# Swapping side chains on a nanobody against RsfS

The target, bacterial ribosomal silencing factor RsfS: MNFRNLAKECAGLALTKKAKEILILDIRKLTSITDYFVICNGRSNIHVETIAESIVSKLKGKGIRPLHIEGEKQAQWLLIDYVGVIVHVFYEPTRKFYGLEKLWVEGKKVKFQEGKRKKPKRSSKL

The starting nanobody: QVQLVESGGGLVQAGGSLRLSCAASGSISSFIAWGWYRQAPGKQRELVAAIILAGITLYADSVKGRFTLSRDNAKNTVYLQMNSLKPEDTAVYYCNVFQGGNYWGQGTQVTVSS

Co-folded model of the target and the binder:
Amino acid sequence: MNFRNLAKECAGLALTKKAKEILILDIRKLTSITDYFVICNGRSNIHVETIAESIVSKLKGKGIRPLHIEGEKQAQWLLIDYVGVIVHVFYEPTRKFYGLEKLWVEGKKVKFQEGKRKKPKRSSKL
Amino acid sequence: QVQLVESGGGLVQAGGSLRLSCAASGSISSFIAWGWYRQAPGKQRELVAAIILAGITLYADSVKGRFTLSRDNAKNTVYLQMNSLKPEDTAVYYCNVFQGGNYWGQGTQVTVSS
Repeated sequence: MNFRNLAKECAGLALTKKAKEILILDIRKLTSITDYFVICNGRSNIHVETIAESIVSKLKGKGIRPLHIEGEKQAQWLLIDYVGVIVHVFYEPTRKFYGLEKLWVEGKKVKFQEGKRKKPKRSSKL
Repeated sequence: QVQLVESGGGLVQAGGSLRLSCAASGSISSFIAWGWYRQAPGKQRELVAAIILAGITLYADSVKGRFTLSRDNAKNTVYLQMNSLKPEDTAVYYCNVFQGGNYWGQGTQVTVSS
């Protein structure tokens, strides 16, 4: 499985549900825990749940299931573990409180919207 | 489900050191975050140091190089070694675990006199 492409797909799904501050970090040089973080915000606990459910449901339709999901009950910090990709969906104040994007200074930001000019005209490949 | 007990706070002169301990009781087999936050009077609670995903350690910029977070798995405890303490480090220090929910200790006072 190409985890870089999976991270971009997770970010795209979050975007379709209007997640805010979407960020992909390549952390392969920082840790062996995973390859990529996908980080985003919902504006409410219900919005956090909706973003996460959309990602899980769409990827399940492609035969991709998470190894683990954490934080579903409170939806303040929902974590979806796809092994080489960990998706973090935060209620925004919780994101700032834990400061997870401090890894951003040392991790490489991955662009997920740039250079895909074909995407709006071409729904054909996915 | 998880109880956190902090210890090791106190009064210390500037330049001194303290070691805070946070012992967890209950099941803490996998956690998203485990670490220390502080709140000075009239200020918002802020991150000091945390272990993320059982392997990544984050530090606030204001404490990097002076504070060291460590974990003893056998004792189910995290430690915050605080060196080169400054009066601005004066705060109540809270232990926090995020594991399906937020769990907080009651806090321990650290006071750094000039």

The site on RsfS spans strand residues such as F37, H68, E70, W77, L79 and D81, a helical stretch including Y98 and L103, and loops bearing I33, Q74 and W104. Numbering runs sequentially along each chain, with no antibody scheme.

All structures and effects on binding here are computed by a prediction model, not measured. Each variant is built on the current lead, the best design so far, and compared with it. Swaps are always in the nanobody, whose binding loops are CDR1, CDR2 and CDR3.

## 1. G100Q+G101S+N102P

These positions are neighbors in CDR3. The model cannot reliably place the starting nanobody on RsfS, so their original contacts are unknown.

The variant is expected to be a stronger binder and becomes the current lead. It has a defined pose, with S101 against target Q74, Q100 grazing target G71 and Q74, and P102 brushing target Y98. Removing glycines and adding proline may stiffen the loop usefully, though no single swap can be credited.

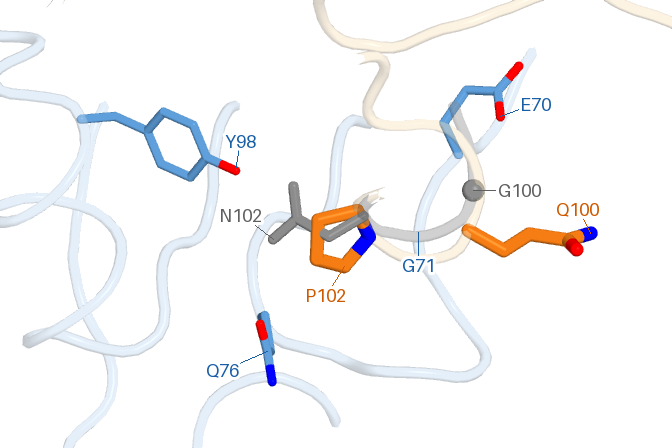
G100Q and N102P near target E70, G71, Q76 and Y98, with old side chains gray, new ones orange and target residues blue. These views use one predicted model apiece and draw its polar contacts as dashes; some don't hold up in repeat predictions, and the text doesn't count them.

## 2. L58F+N96S+P102N

L58 in CDR2 rests against target L103 and W104. In CDR3, N96 and P102 each lightly touch target Y98.

Predicted affinity falls, and the lead stands. The pose becomes too uncertain to read contacts from. Phenylalanine may fit poorly in leucine's place, or CDR3 may lose its shape near target Y98.

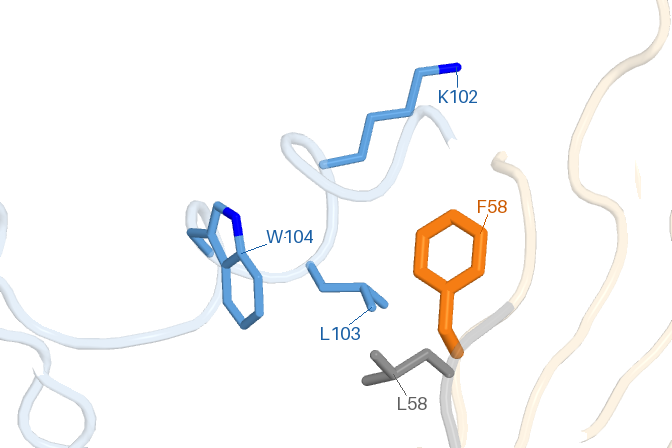
L58F beside target K102, L103 and W104.

## 3. Q99R+Q100G

Both CDR3 glutamines skim the target, Q99 at E70 and G71, and Q100 at G71 and Q74.

Predicted binding is about the same, so the lead is kept. R99 only grazes target E70, with no salt bridge despite their opposite charges. G100 stays lightly in touch with target E70, G71 and Q74, while nanobody W104 loses contact with target Y98. Neither glutamine seems essential in this lead.

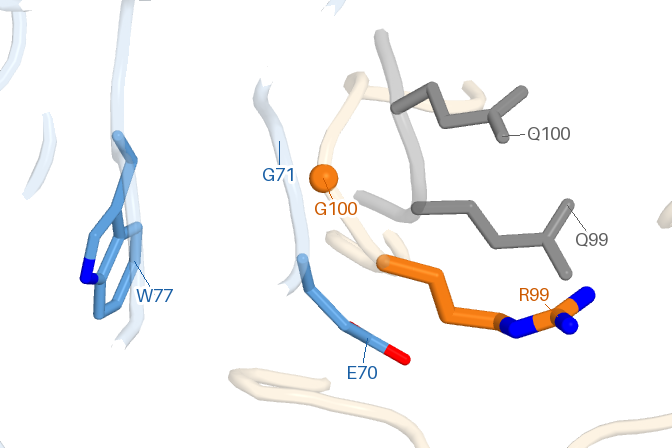
Q99R and Q100G near target E70, G71 and W77.

## 4. F98Y

The swap adds a hydroxyl to CDR3's F98, which lies against target W77 and Y98.

The variant ranks level with the lead and is not kept. The tyrosine stays against target W77 and hydrogen-bonds to its backbone, but leaves target Y98, as does nanobody W104. Elsewhere, nanobody Y37 bonds to the backbone of target Y98, and nanobody I52 and L53 meet target L100 and F37, respectively. Gains and losses may simply cancel.

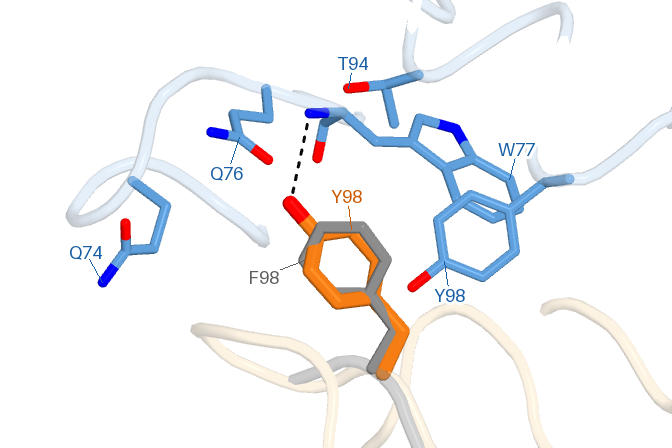
F98Y among target Q74, Q76, W77, T94 and Y98.

## 5. S30N+P102R

S30 in CDR1 hydrogen-bonds to target E70, and P102 sits at the edge of target Y98.

The pair is predicted to diminish binding sharply and is dropped. No dependable pose remains. Trading proline for a long, charged arginine may unsettle CDR3, but the asparagine could also contribute.

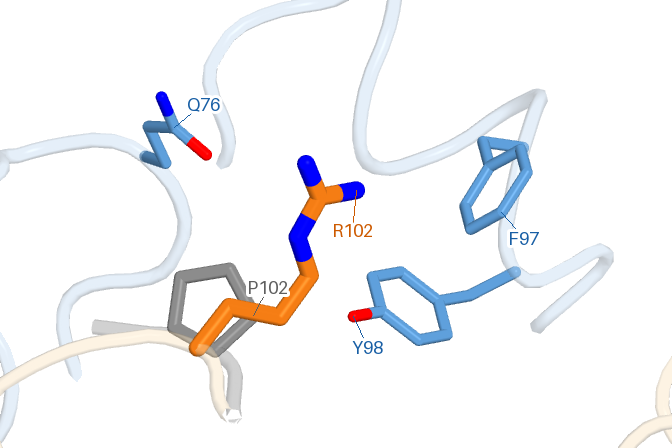
P102R near target Q76, F97 and Y98, with the variant laid onto the earlier design's pose.

## 6. L58K

Lysine replaces the leucine that leans on target L103 and W104.

This swap is expected to hurt, and L58 stays. The model can no longer place the nanobody with confidence. Because the swap comes alone, the inference is cleaner: this oily patch probably suits a compact hydrocarbon better than a charge, which is costly to withdraw from water.

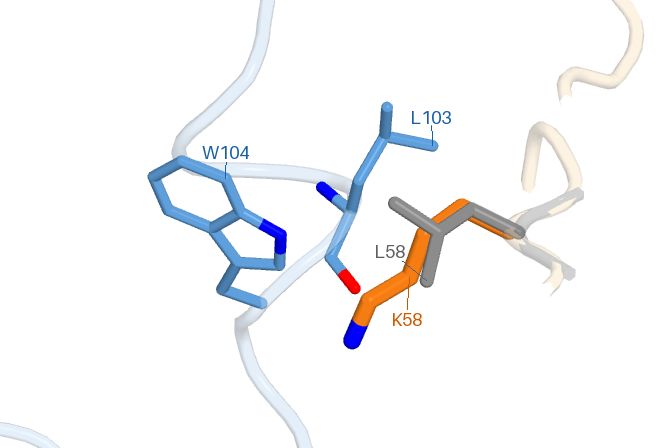
L58K beside target L103 and W104, with the variant laid onto the earlier design's pose.

## 7. S30A+I32V+S101Y

In CDR1, S30 bonds to target E70, and I32 nestles against target E70, W77 and L79. In CDR3, S101 meets target Q74.

The variant ranks worse and is set aside. Its pose is unreliable, leaving the cause open. Valine may underfill the space isoleucine occupies, or tyrosine may crowd target Q74. Alanine also cannot make serine's hydrogen bond.

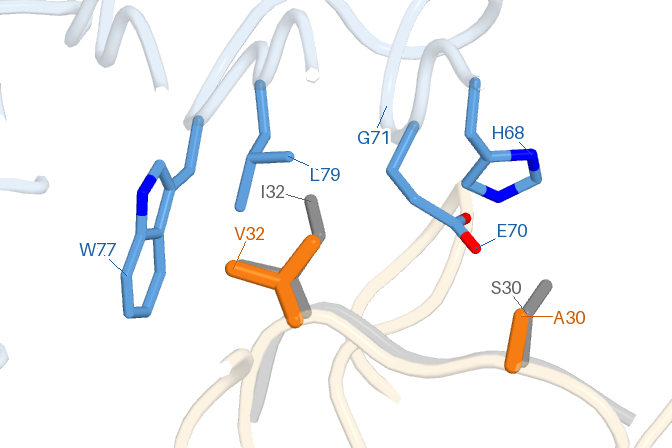
S30A and I32V near target H68, E70, G71, W77 and L79.

## 8. F31Y+A33E+F98L

CDR1's F31 just reaches target E70. A33, also in CDR1, sits against target W77, while nanobody F98 contacts both W77 and Y98 of the target.

A weaker binder is expected, so the lead is unchanged. The placement is again uncertain. A charge beside the tryptophan and the loss of an aromatic ring at position 98 are both plausible causes, though neither is isolated.

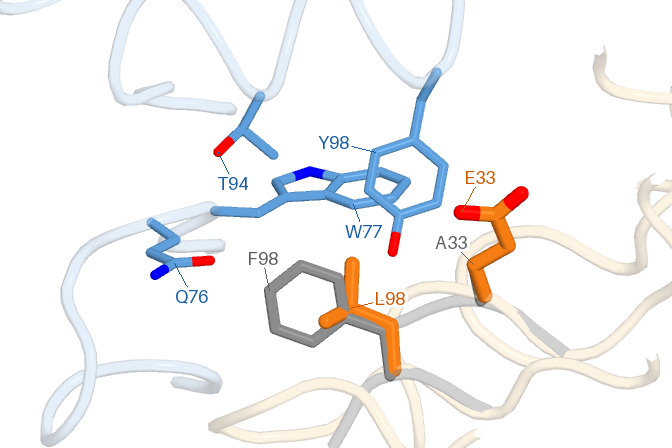
A33E and F98L near target Q76, W77, T94 and Y98, with the variant laid onto the earlier design's pose.

## 9. G55P+L58E

Both swaps are in CDR2, where G55 grazes target I33 and L58 covers target L103 and W104.

Predicted affinity drops, and neither swap is kept. The model finds no trustworthy pose. Glutamate may suit the hydrophobic patch as poorly as lysine does, and proline may also distort the loop.

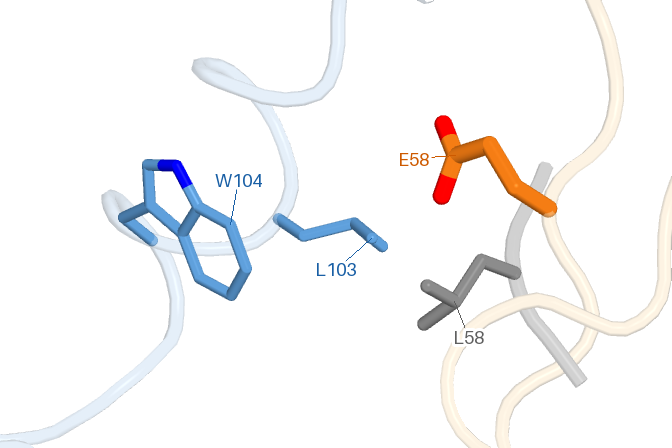
L58E beside target L103 and W104.

## 10. N96G

This swap removes the side chain of CDR3's N96, which makes only slight contact with target Y98.

The variant ranks far worse and is discarded. The defined pose is lost, which so light a contact hardly explains. Asparagine may support the base of CDR3, where glycine would allow too much movement.

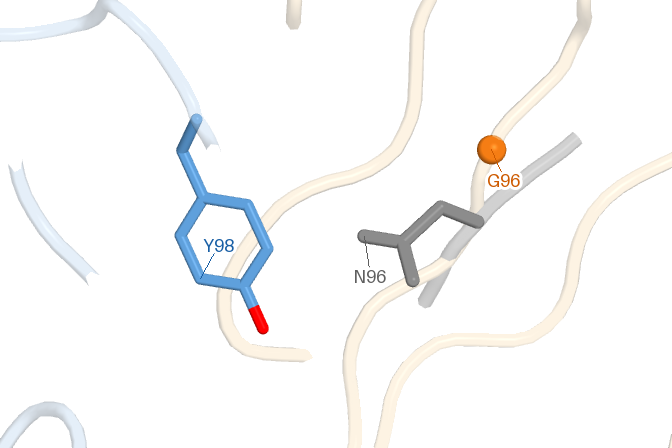
N96G next to target Y98.

## 11. F31M+G55R

Both old residues are marginal contacts, F31 with target E70 and G55 with target I33.

Predicted affinity rises steeply, making this the current lead. M31 still only brushes target E70, but R55 lies along target I33 and forms a salt bridge with target D81. Nanobody L53 gains contact with target D81, nanobody I56 meets target T34, and nanobody Y37 bonds to the backbone of target Y98. A salt bridge from nanobody K64 to target E106 is lost.

Arginine is the likelier contributor, since its hydrocarbon stem suits an isoleucine and its positive tip an aspartate. The pair alone cannot establish that.

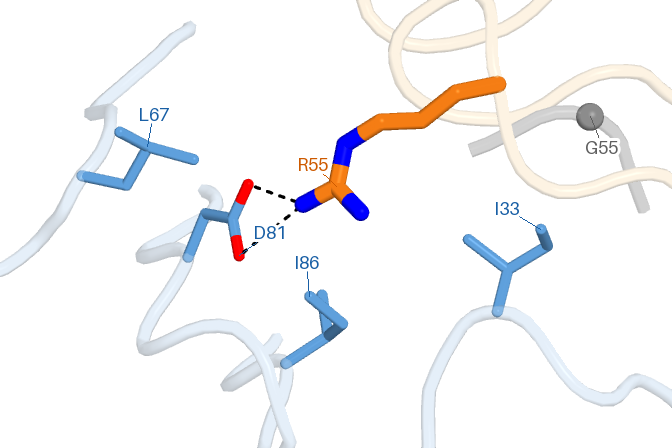
G55R near target I33, L67, D81 and I86.

## 12. R55L

Leucine replaces the arginine that touches target I33 and pairs with target D81.

The swap is predicted to diminish binding, so R55 remains. L55 still meets target I33, but the salt bridge is gone. Nanobody L53, I56 and L58 also lose contact with target D81, I86 and F37, respectively. This single swap suggests that the charged tip matters and may help seat the rest of CDR2.

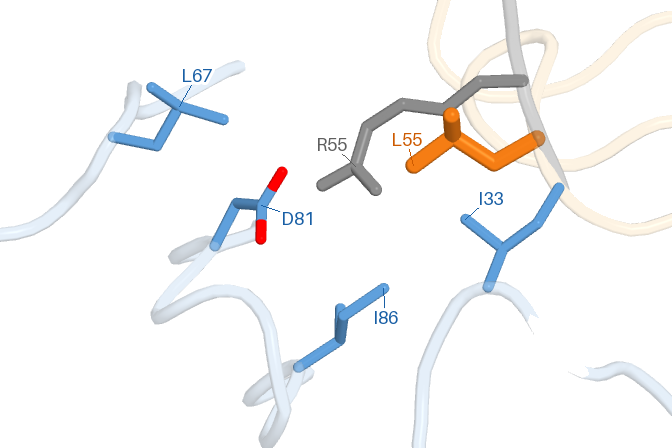
R55L near target I33, L67, D81 and I86.

## 13. L53M+N96H

L53 in CDR2 presses against target E70, L79, D81 and I86. In the current lead, N96 both rests on target Y98 and hydrogen-bonds to it.

This variant is expected to be a much weaker binder and is dropped. M53 touches target H68, L79 and D81, leaving E70 and I86. H96 keeps asparagine's interactions, yet nanobody Q100 loses its contact with target G71 and its bonds to the backbone of target K73 and Q74. One of the swaps may displace CDR3, but the contacts do not say which.

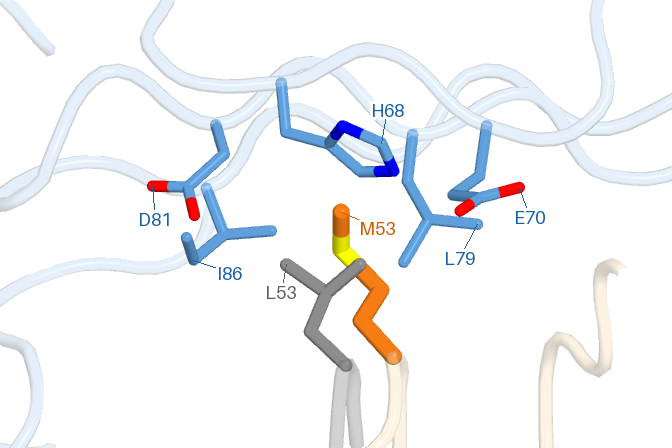
L53M among target H68, E70, L79, D81 and I86.

## 14. L53S

A small, polar serine replaces the leucine lying among target E70, L79, D81 and I86.

The swap is expected to help, and the variant becomes the current lead. S53 hydrogen-bonds to target H68 and D81 while still touching target L79. Nanobody R55 gains bonds to the backbone of target I33 and V83, although nanobody Y37 loses its bond to target Y98.

This partly polar spot probably prefers a hydroxyl to leucine or methionine, neither of which can satisfy the aspartate. The smaller side chain may also let R55 settle closer.

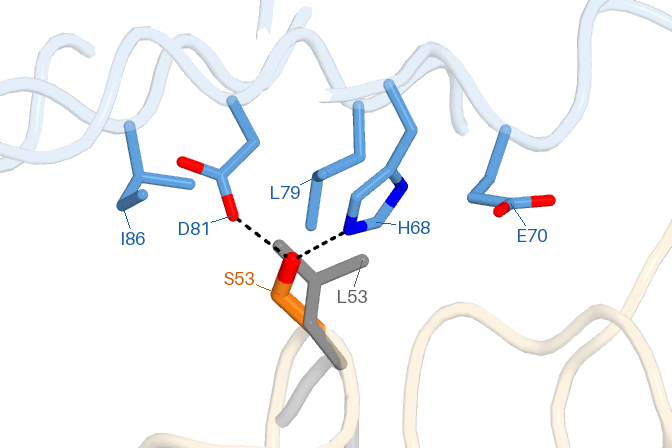
L53S among target H68, E70, L79, D81 and I86.

## 15. L58R

In the current lead, L58 fits against target T31, F37 and W104.

With arginine there, predicted affinity falls steeply, and leucine is retained. R58 stays against target W104, bonds to the backbone of target L103 and forms a salt bridge with target E106, but gives up target T31 and F37. The new polar links apparently cannot repay the lost hydrophobic fit, in keeping with the lysine result.

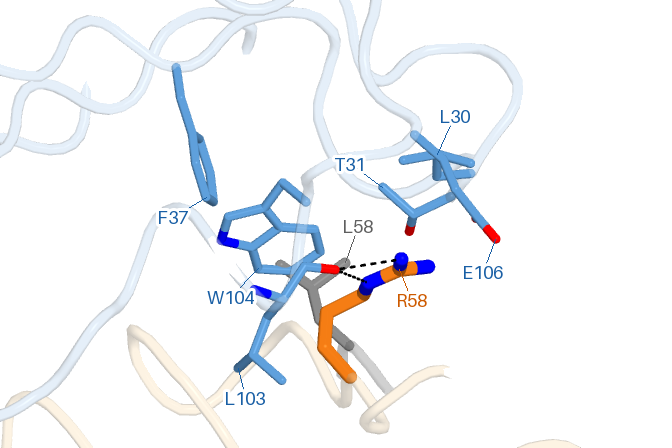
L58R among target L30, T31, F37, L103, W104 and E106.

## 16. A33W

Tryptophan replaces the small CDR1 alanine that sits against target W77.

The variant ranks worse, so A33 stays. W33 reaches target W77, Y98 and L100, while nanobody R55 no longer lies against target I33. The bulky ring may nudge the nanobody out of position, so broader contact here need not mean a better fit overall.

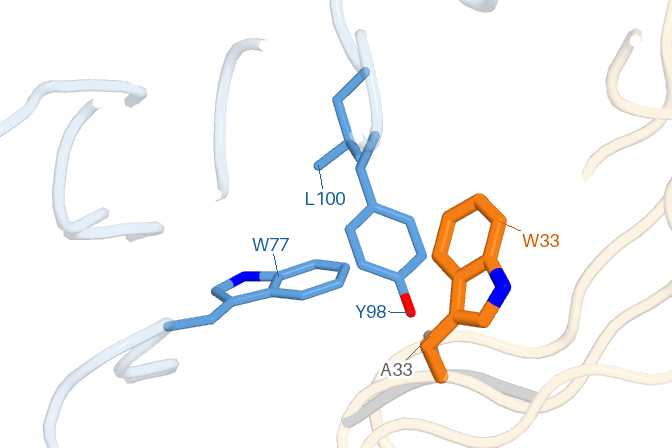
A33W near target W77, Y98 and L100.

## 17. S30G

Glycine removes the CDR1 hydroxyl that hydrogen-bonds to target E70.

Predicted affinity is essentially unchanged, and the lead keeps S30. G30 only skims target E70, so the bond appears dispensable. That hints that the declines in variants 5 and 7 involve more than losing it.

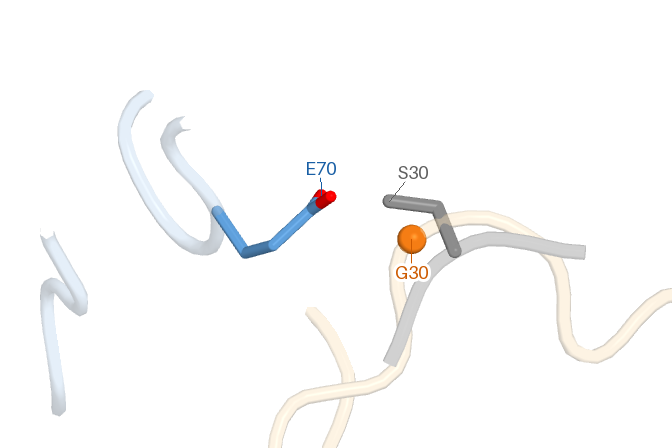
S30G next to target E70.

## What RsfS wants from a binder

The best design is variant 14, carrying F31M+L53S+G55R+G100Q+G101S+N102P. It is expected to be a far stronger binder than the start, and its interface is predicted with confidence.

Its sequence: QVQLVESGGGLVQAGGSLRLSCAASGSISSMIAWGWYRQAPGKQRELVAAIISARITLYADSVKGRFTLSRDNAKNTVYLQMNSLKPEDTAVYYCNVFQQSPYWGQGTQVTVSS

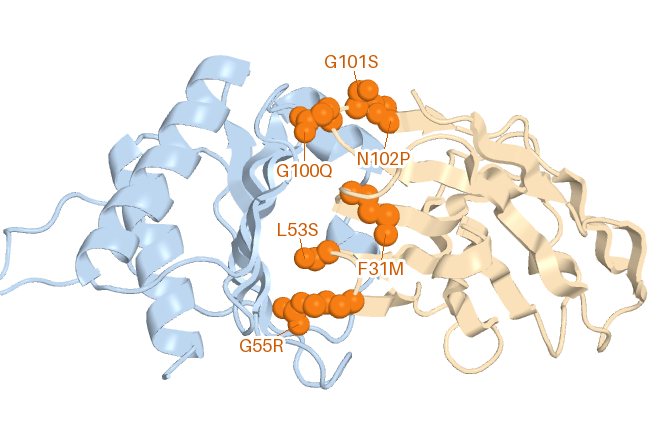
The final complex, with RsfS pale blue, the nanobody pale orange and side chains that differ from the start as orange spheres.

The clearest predicted preferences lie in CDR2. They favor arginine at position 55, bridging to target D81 and lying along target I33, and a small hydroxyl at 53, bonding to target H68 and D81. Position 58 favors leucine against target T31, F37 and W104. Nanobody I52 and I56 add hydrophobic contact nearby, though neither is varied.

Around target W77 and Y98, the predictions favor keeping I32, a small residue at 33, asparagine at 96 and an aromatic ring at 98, although the evidence at 32 and for the ring comes from combined swaps. The Q100, S101 and P102 segment is best kept as a set, with Q100 bonding to the backbone of target K73 and Q74. Framework residues Y37, L47 and W104 of the nanobody complete the contact with the target's helical stretch. Position 30 tolerates glycine.

The predictions argue against a charge at 58, leucine in place of R55, a bulky ring at 33 and glycine at 96. They favor matching each side chain to its patch, with polar groups around target D81 and snug nonpolar ones against target F37 and W104, over simply adding contacts.